Q: What chemical problem does this site on the DUF1249 domain-containing protein from Rhodanobacteraceae pose?

A: It mixes greasy and aromatic side chains with acids and arginines, so a binder must cover nonpolar surface without stranding charges. All structures and binding changes here are computed predictions, not observations.

Q: The target sequence is: MTTLQLSPERLLSRRFVWLMDLYEENFNRLEKLFSPSTLVPDRYRSSVHDGFDVLLEIVERHAYTTEVRLSYDLLDPATGLHTPSAMLRIYADARVAEATHCLPGRQLVDVLGPFPAARTVVEHRLRMNTFLSRWLDYLSGHGHGTHTLMIDGAAAGADLAAGEEAGAVPGG

The starting binder, a nanobody, is: QVQLVESGGGLVQAGGSLRLSCAASGSKIARHSGGWYRQAPGKQRELVAAINFTDFTYYADSVKGRFTLSRDNAKNTVYLQMNSLKPEDTAVYYCNVRGGESYWGQGTQVTVSS

This is the structural model for those sequences.
């Protein structure tokens, strides 16, 4: 392959394949980090020494998809919203996870318009899901895991508090 | 382990049509991402068409409007309908399916004569 001489069509094709790889890798990162597939719908908090708390919310669970919110417990005083924050969709049957948007209330059409070119969609998705991959790696590298995850507040599941039971929660 | 069986290739006259099939065995591939690549002699393998787990589709510019990718989840099969075939479409076509790992078929020859 001659370096530096890829056609625009071949560059888009490579980005599309990279995006598919990234979705699969993010599924593995997320399952390894917090194993959301093992959690009941609720709000969770992960705390580590010398770091911001991470909030994980299992927003909805359907037959083969799960909607998850991931954020730091760090309020932006200008907006009153936790930041950074990402909405994730996990497709258990396909073994992929995607960041669907990284700002509350914004849809793809709000960011890119109603009929964006395929290249624009792929590039936007790559940026969001690359951010997610770096964020998940950072969390894993700074001590977060299933062992640091606890139910946040007085929500359902009060019989077991994450992090107080001695054995590890089985993954999977 | 997923194994892929491609079929539907062959010899066809320019302007004709073929329908490639890629059937998976050993595991269900419903909602998996998949697609078709092709490789002509002396050329690099190129992505022709792909469909992801949300049914978002991609087509190479050289085939857009002529080729249609679809899948039948009940049959564990991905299809590539190839219309208005040109001699430049002559290649070995490979099915690719993703499901935690990347799986490839052995290839099916498509030859378009003028």
């Amino acid at each position: 392959m001659t370096t530096l001489q890829l056609s625009p069509e071949r560059l888009l094709s490579r980005r599309f394949v990279w995006l598919m790889d990234l979705y699969e890798e993010n599924f593995n990162r997320l399952e390894k980090l917090f194993s959301p597939s093992t959690l009941v719908p609720d709000r969770y908090r992960s705390s580590v020494h010398d770091g911001f708390d991470v909030l994980l919310e299992i927003v909805e669970r359907h037959a083969y998809t799960t909607e998850v919110r991931l954020s730091y417990d760090l309020l932006d005083p200008a907006t009153g919203l936790h930041t950074p924050s990402a909405m994730l969709r996990i497709y258990a049957d396909a073994r992929v996870a995607e960041a669907t948007h990284c700002l509350p209330g914004r849809q793809l059409v709000d960011v890119l318009g109603p009929f964006p070119a395929a290249r624009t969609v792929v590039e936007h998705r790559l940026r969001m899901n690359t951010f997610l991959s770096r964020w998940l790696d950072y969390l894993s590298g700074h001590g977060h895991g299933t062992h640091t995850l606890m139910i946040d507040g007085a929500a359902a599941g009060a019989d077991l508090a994450a992090g107080e039971e001695a054995g590890a929660v089985p993954g999977g | 382990q997923v194994q892929l069986v491609e079929s539907g290739g062959g010899l066809v006259q320019a302007g004709g049509s073929l329908r490639l099939s890629c059937a998976a065995s050993g595991s269900k591939i419903a909602r998996h991402s998949g697609g078709w690549y092709r490789q002509a002699p002396g050329k690099q393998r190129e992505l022709v068409a792909a469909i992801n787990f949300t049914d978002f589709t991609y087509y190479a510019d050289s085939v857009k409007g002529r080729f249609t990718l679809s899948r039948d989840n009940a049959k564990n099969t991905v299809y590539l309908q190839m219309n208005s075939l040109k001699p430049e479409d002559t290649a070995v076509y490979y099915c690719n399916v993703r499901g935690g790992e990347s799986y490839w078929g052995q290839g099916t020859q498509v030859t378009v004569s003028s």

Numbering runs sequentially along each chain, not by an antibody scheme. Mutated residues are always the binder's.

The first trial combines Arg31→His and His32→Asp in CDR1 with Phe56→Tyr in CDR2. Arg31 forms a salt bridge with target Asp93, His32 rests on target Ala94, and Phe56 on target Phe16 and Val121. What does this do to the complex?

A: It is predicted to weaken it, and the variant has no reliable pose. An acid near target Asp93 may be unwelcome, but the three effects cannot be separated.

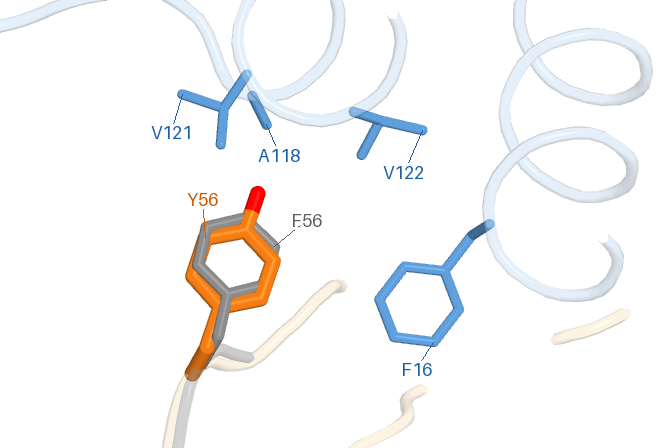
Phe56→Tyr overlaid near target Phe16 and Val121, with the old side chain gray, the new one orange and target residues blue. Dashes in these pictures mark polar contacts in a single prediction; the discussion ignores those that don't recur across predictions.

Q: In CDR2, Ala50 touches target Phe16, Thr54 touches target Tyr91, and Phe56 is as before. Say we introduce Ala50→Ser, Thr54→Ser and Phe56→Tyr. Gain, loss or no real change?

A: A predicted loss, again with uncertain placement. Each mutation makes a packing residue more polar, which may suit these partners poorly.

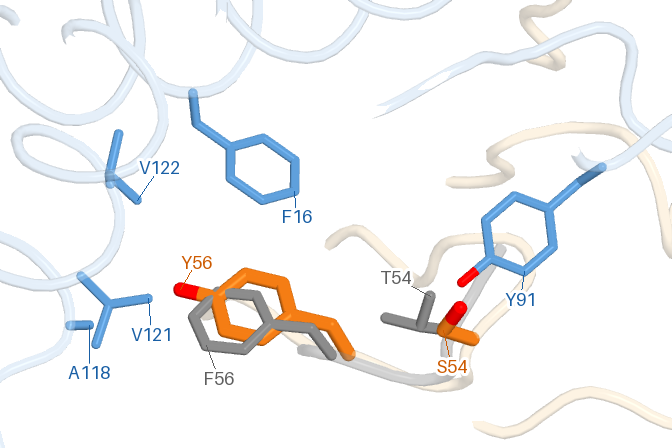
Phe56→Tyr and Thr54→Ser overlaid near target Phe16, Tyr91 and Val121.

Q: Phe53 in CDR2 lies against target Tyr23, Tyr91, Val96 and Glu98. In CDR3, Arg98 touches target Met20 and pairs with Asp21 and Glu24, while Gly100 grazes target Arg95. Does Phe53→Arg with Arg98→Asn and Gly100→Val at least match the start?

A: No, it is predicted to fall short, and its pose is doubtful. Giving up both a well-surrounded ring and salt bridges is plausibly costly. The starting design remains the current lead.

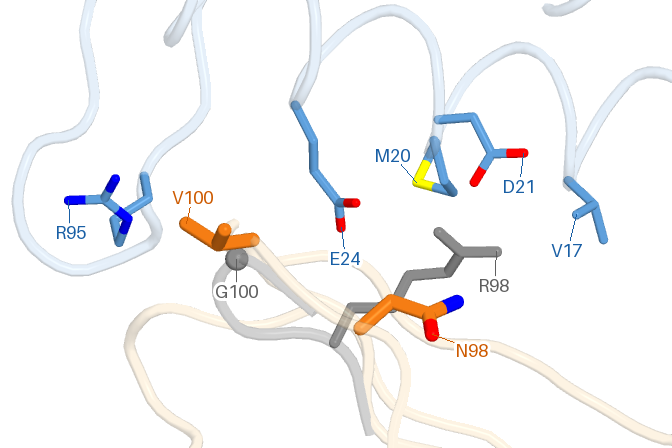
Arg98→Asn and Gly100→Val overlaid near target Asp21, Glu24 and Arg95.

Q: Arg31 pairs with target Asp93, while Ser33 in CDR1 and Gly100 only brush target Met20 and Arg95, respectively. With Arg31→Asn, Ser33→Leu and Gly100→Ala, is binding tightened or loosened?

A: Greatly tightened, by prediction, so this becomes the current lead. Asn31 hydrogen-bonds to target Asp93 and packs against Tyr91. Leu33 covers target Phe16 and Met20. Ala100 meets target Glu24 and Arg95 and makes a backbone-to-backbone hydrogen bond with Ala94.

Binder Ser27 and the Lys28 backbone also gain hydrogen bonds to target Asp93, though binder Arg98 loses target Glu24 and binder Tyr58 loses target Ser13. Closer packing and added hydrogen bonds probably outweigh the lost salt bridges, but no single mutation can take the credit.

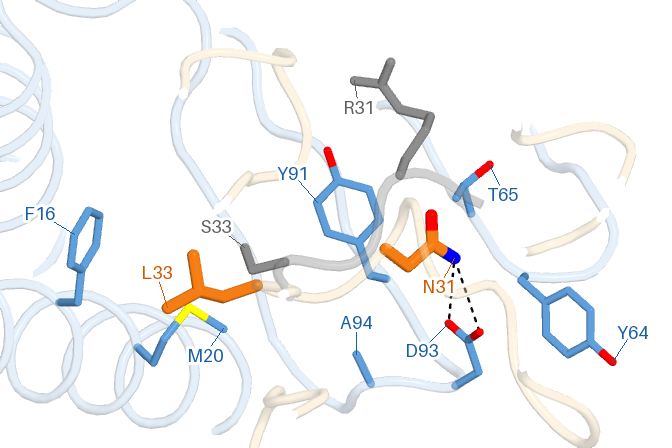
Arg31→Asn and Ser33→Leu near target Phe16, Met20, Tyr91 and Asp93, with the old binder overlaid.

Q: Asn52 in CDR2 has no lasting contact with the target. Does Asn52→Phe bring stronger binding than the current lead's?

A: Yes, stronger binding is predicted, and the mutation is kept. The ring settles against target Phe16 and Leu19, and binder Asp55 gains a salt bridge with target Arg125. Covering more greasy helix surface is the likely benefit.

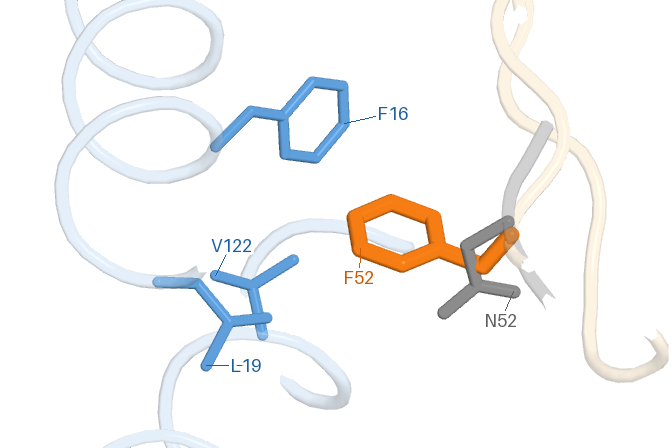
Asn52→Phe beside target Phe16, Leu19 and Val122.

Q: Tyr58 in CDR2 packs against target Leu12, Phe16 and Ala118. Would Tyr58→Lys compromise the binder's hold?

A: Yes, severely in the model, which cannot place the variant with confidence. A flexible, charged chain is probably a poor substitute for a broad ring on this nonpolar patch.

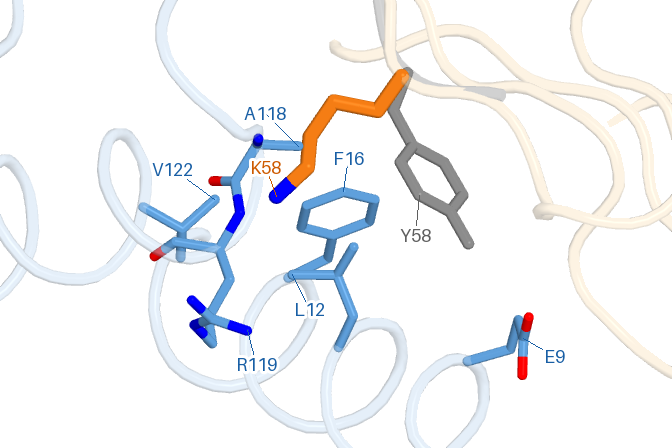
Tyr58→Lys overlaid near target Leu12, Phe16 and Ala118.

Q: Ser27 in CDR1 hydrogen-bonds to target Asp93. What does Ser27→Arg do to the strength of the complex?

A: It sharply weakens the predicted complex and leaves the pose uncertain. Arginine could pair with aspartate in principle, but may be too long to replace serine's close-range bond.

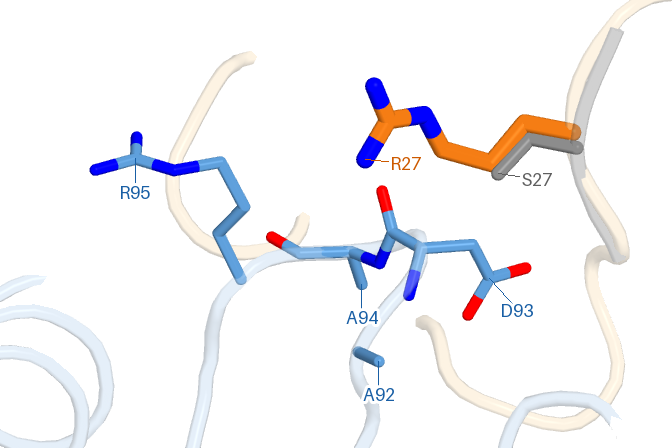
Ser27→Arg overlaid near target Asp93, Ala94 and Arg95.

Q: Ser27 and Tyr58 have those same partners, and Arg98 now lies on target Val17 and Met20 while pairing with Asp21. Suppose we combine Ser27→Asp, Tyr58→Phe and Arg98→Leu. Gain or loss?

A: A large predicted loss, with no dependable pose. Asp27 would put one acid against another, and Leu98 cannot form a salt bridge. Either could dominate, so this says little about the Tyr58 hydroxyl.

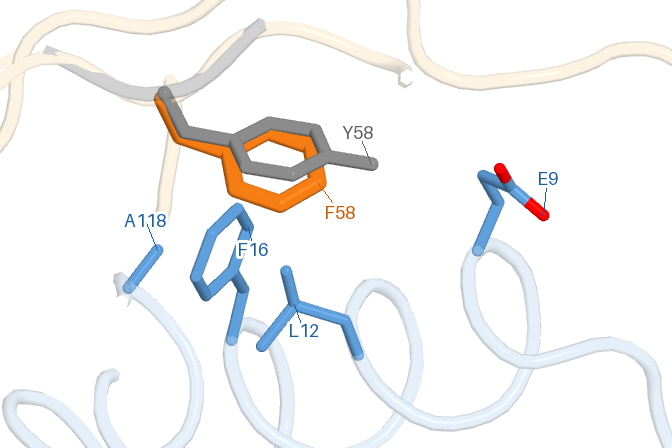
Tyr58→Phe overlaid near target Glu9, Leu12, Phe16 and Ala118.

Q: Asp55 pairs with target Arg125 and Arg98 with target Asp21, while Gly99 in CDR3 skims target Met20, Ala94 and Val96. Does Asp55→Gln with Arg98→Thr and Gly99→Tyr at least equal the current lead?

A: No, it is predicted to fall far short, and its placement is unsure. Both charge pairs are removed, and tyrosine may not fit where glycine sits.

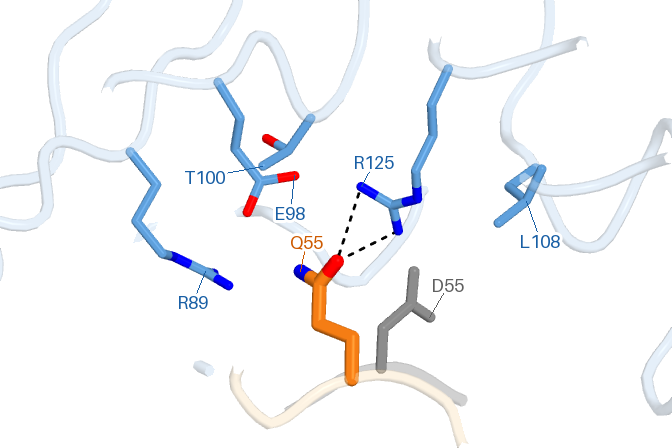
Asp55→Gln near target Arg89, Glu98 and Arg125.

Q: Thr54 now makes only glancing contact with target Arg89. Does Thr54→Asp tighten or loosen binding?

A: It tightens it, going by the prediction, and this variant becomes the current lead. Asp54 takes over the salt bridge to target Arg125 from binder Asp55. The bridge simply moves, so the contacts do not fully explain the gain; position 54 may offer better geometry.

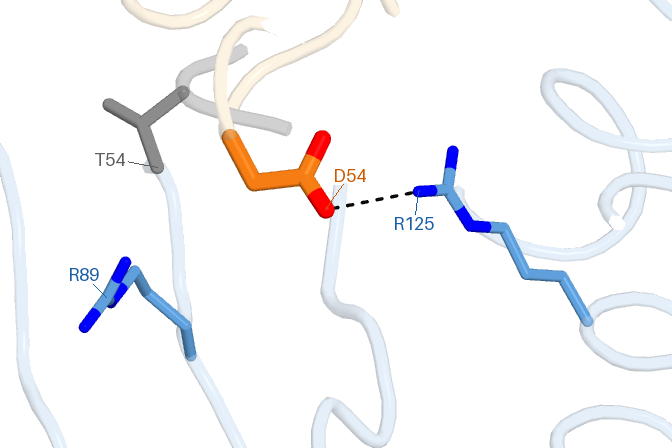
Thr54→Asp beside target Arg89 and Arg125.

Q: Ser27 still hydrogen-bonds to target Asp93. Does Ser27→Tyr give stronger binding?

A: No, predicted binding weakens. Tyr27 and binder His32 now pack against target Asp93, but the hydrogen bond from position 27 is gone. As with arginine, a long side chain seems unable to do serine's job.

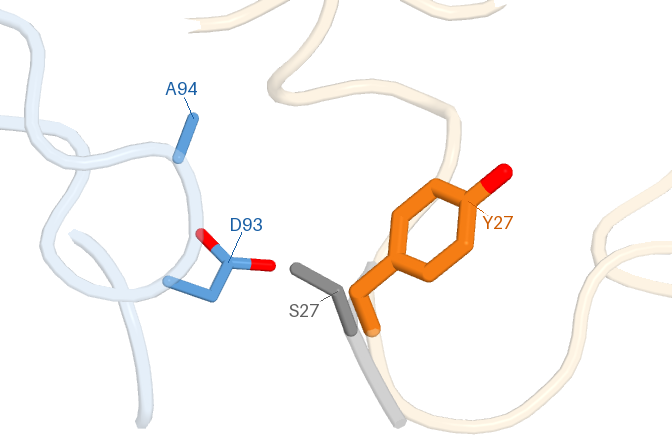
Ser27→Tyr beside target Asp93 and Ala94.

Q: Phe53 now nestles among target Met20, Tyr23, Tyr91 and Glu98. Would Phe53→Tyr compromise the hold?

A: Yes, the modelled hold loosens. Tyr53 keeps the other partners but loses target Met20, and binder Arg98 loses target Val17. The added hydroxyl may nudge the ring away from the helix.

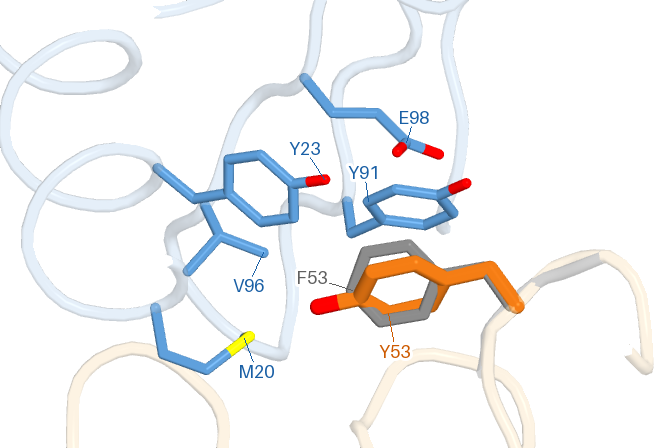
Phe53→Tyr among target Met20, Tyr23, Tyr91 and Glu98.

Q: Ala100 touches target Glu24 and Arg95, and its backbone bonds to that of Ala94. What does Ala100→Leu do to the complex?

A: It is predicted to weaken it greatly, with no trustworthy pose. Leucine probably needs more room than the close approach of the two backbones allows.

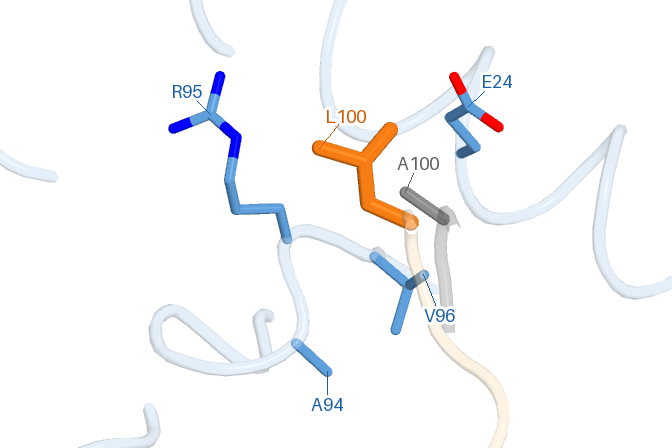
Ala100→Leu near target Glu24, Ala94 and Arg95.

Q: Leu33 rests on target Met20, Phe53 sits as before, and Phe56 now covers target Ala118 and Val121. Say we make Leu33→Ser, Phe53→Glu and Phe56→His. Gain, loss or no real change?

A: A heavy predicted loss, and the pose is unresolved. All three trade hydrophobic side chains for polar ones, and Glu53 would sit near target Glu98. Their separate costs are unknown.

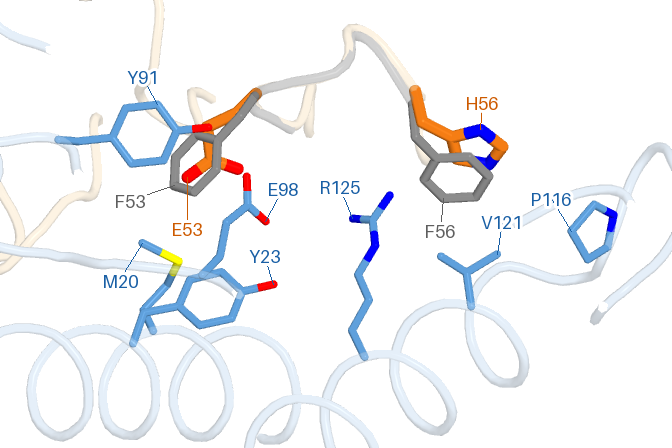
Phe53→Glu and Phe56→His overlaid near target Tyr23, Glu98 and Val121.

Q: Ser27 and Asn31 both hydrogen-bond to target Asp93, Asn31 also touches target Tyr91, and Phe53 has the same partners. Does Ser27→Val with Asn31→Met and Phe53→Tyr at least match the current lead?

A: No, the prediction puts it far below. Val27 hardly reaches target Asp93, and Met31 packs against target Tyr64, Thr65 and Asp93 without a hydrogen bond. Tyr53 loses target Met20 and Glu98. The tyrosine is already unfavorable alone, and losing both side-chain bonds to Asp93 probably deepens the cost.

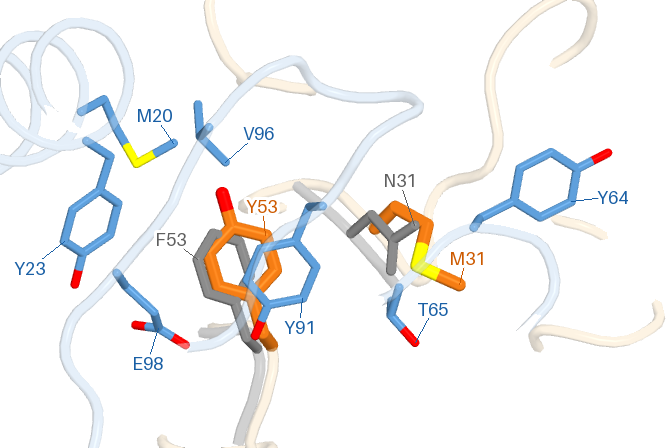
Asn31→Met and Phe53→Tyr near target Tyr23, Tyr64, Thr65 and Tyr91.

Q: Which design is best overall?

A: The one carrying Arg31→Asn, Ser33→Leu, Asn52→Phe, Thr54→Asp and Gly100→Ala. It is predicted to bind far better than the start, with a confidently modelled interface.

Its sequence is: QVQLVESGGGLVQAGGSLRLSCAASGSKIANHLGGWYRQAPGKQRELVAAIFFDDFTYYADSVKGRFTLSRDNAKNTVYLQMNSLKPEDTAVYYCNVRGAESYWGQGTQVTVSS

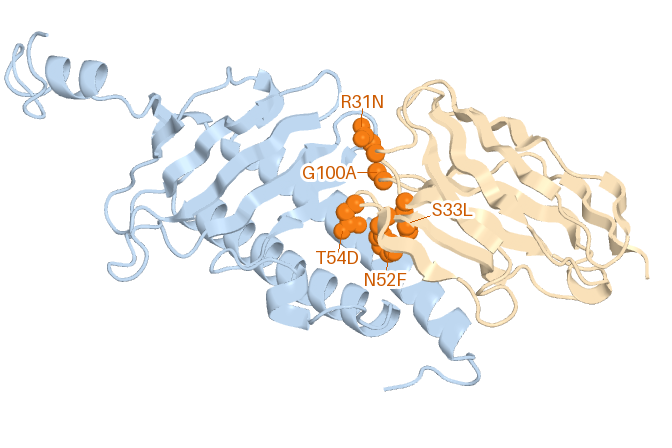
The final complex, with the target pale blue, the binder pale orange and side chains that differ from the start as orange spheres.

Q: What does this target want from a binder?

A: The predictions favor hydrophobic cover for the target's helices around Phe16, Met20 and Val121, supplied by binder Leu33, Phe52, Phe56 and Tyr58, with Phe53 against target Tyr23 and Tyr91. At target Asp93 they favor compact, neutral hydrogen-bond donors, binder Ser27 and Asn31. A small residue such as Ala100 suits the backbone bond to target Ala94. Complementary charges complete the interface: binder Asp54 with target Arg125, and binder Arg98 with target Asp21.

They disfavor bulk at binder positions 27 and 100, lysine at 58, and even an added hydroxyl at 53. The cases for Asn31, Leu33, Phe56 and Arg98 are less certain, because those positions change only alongside others.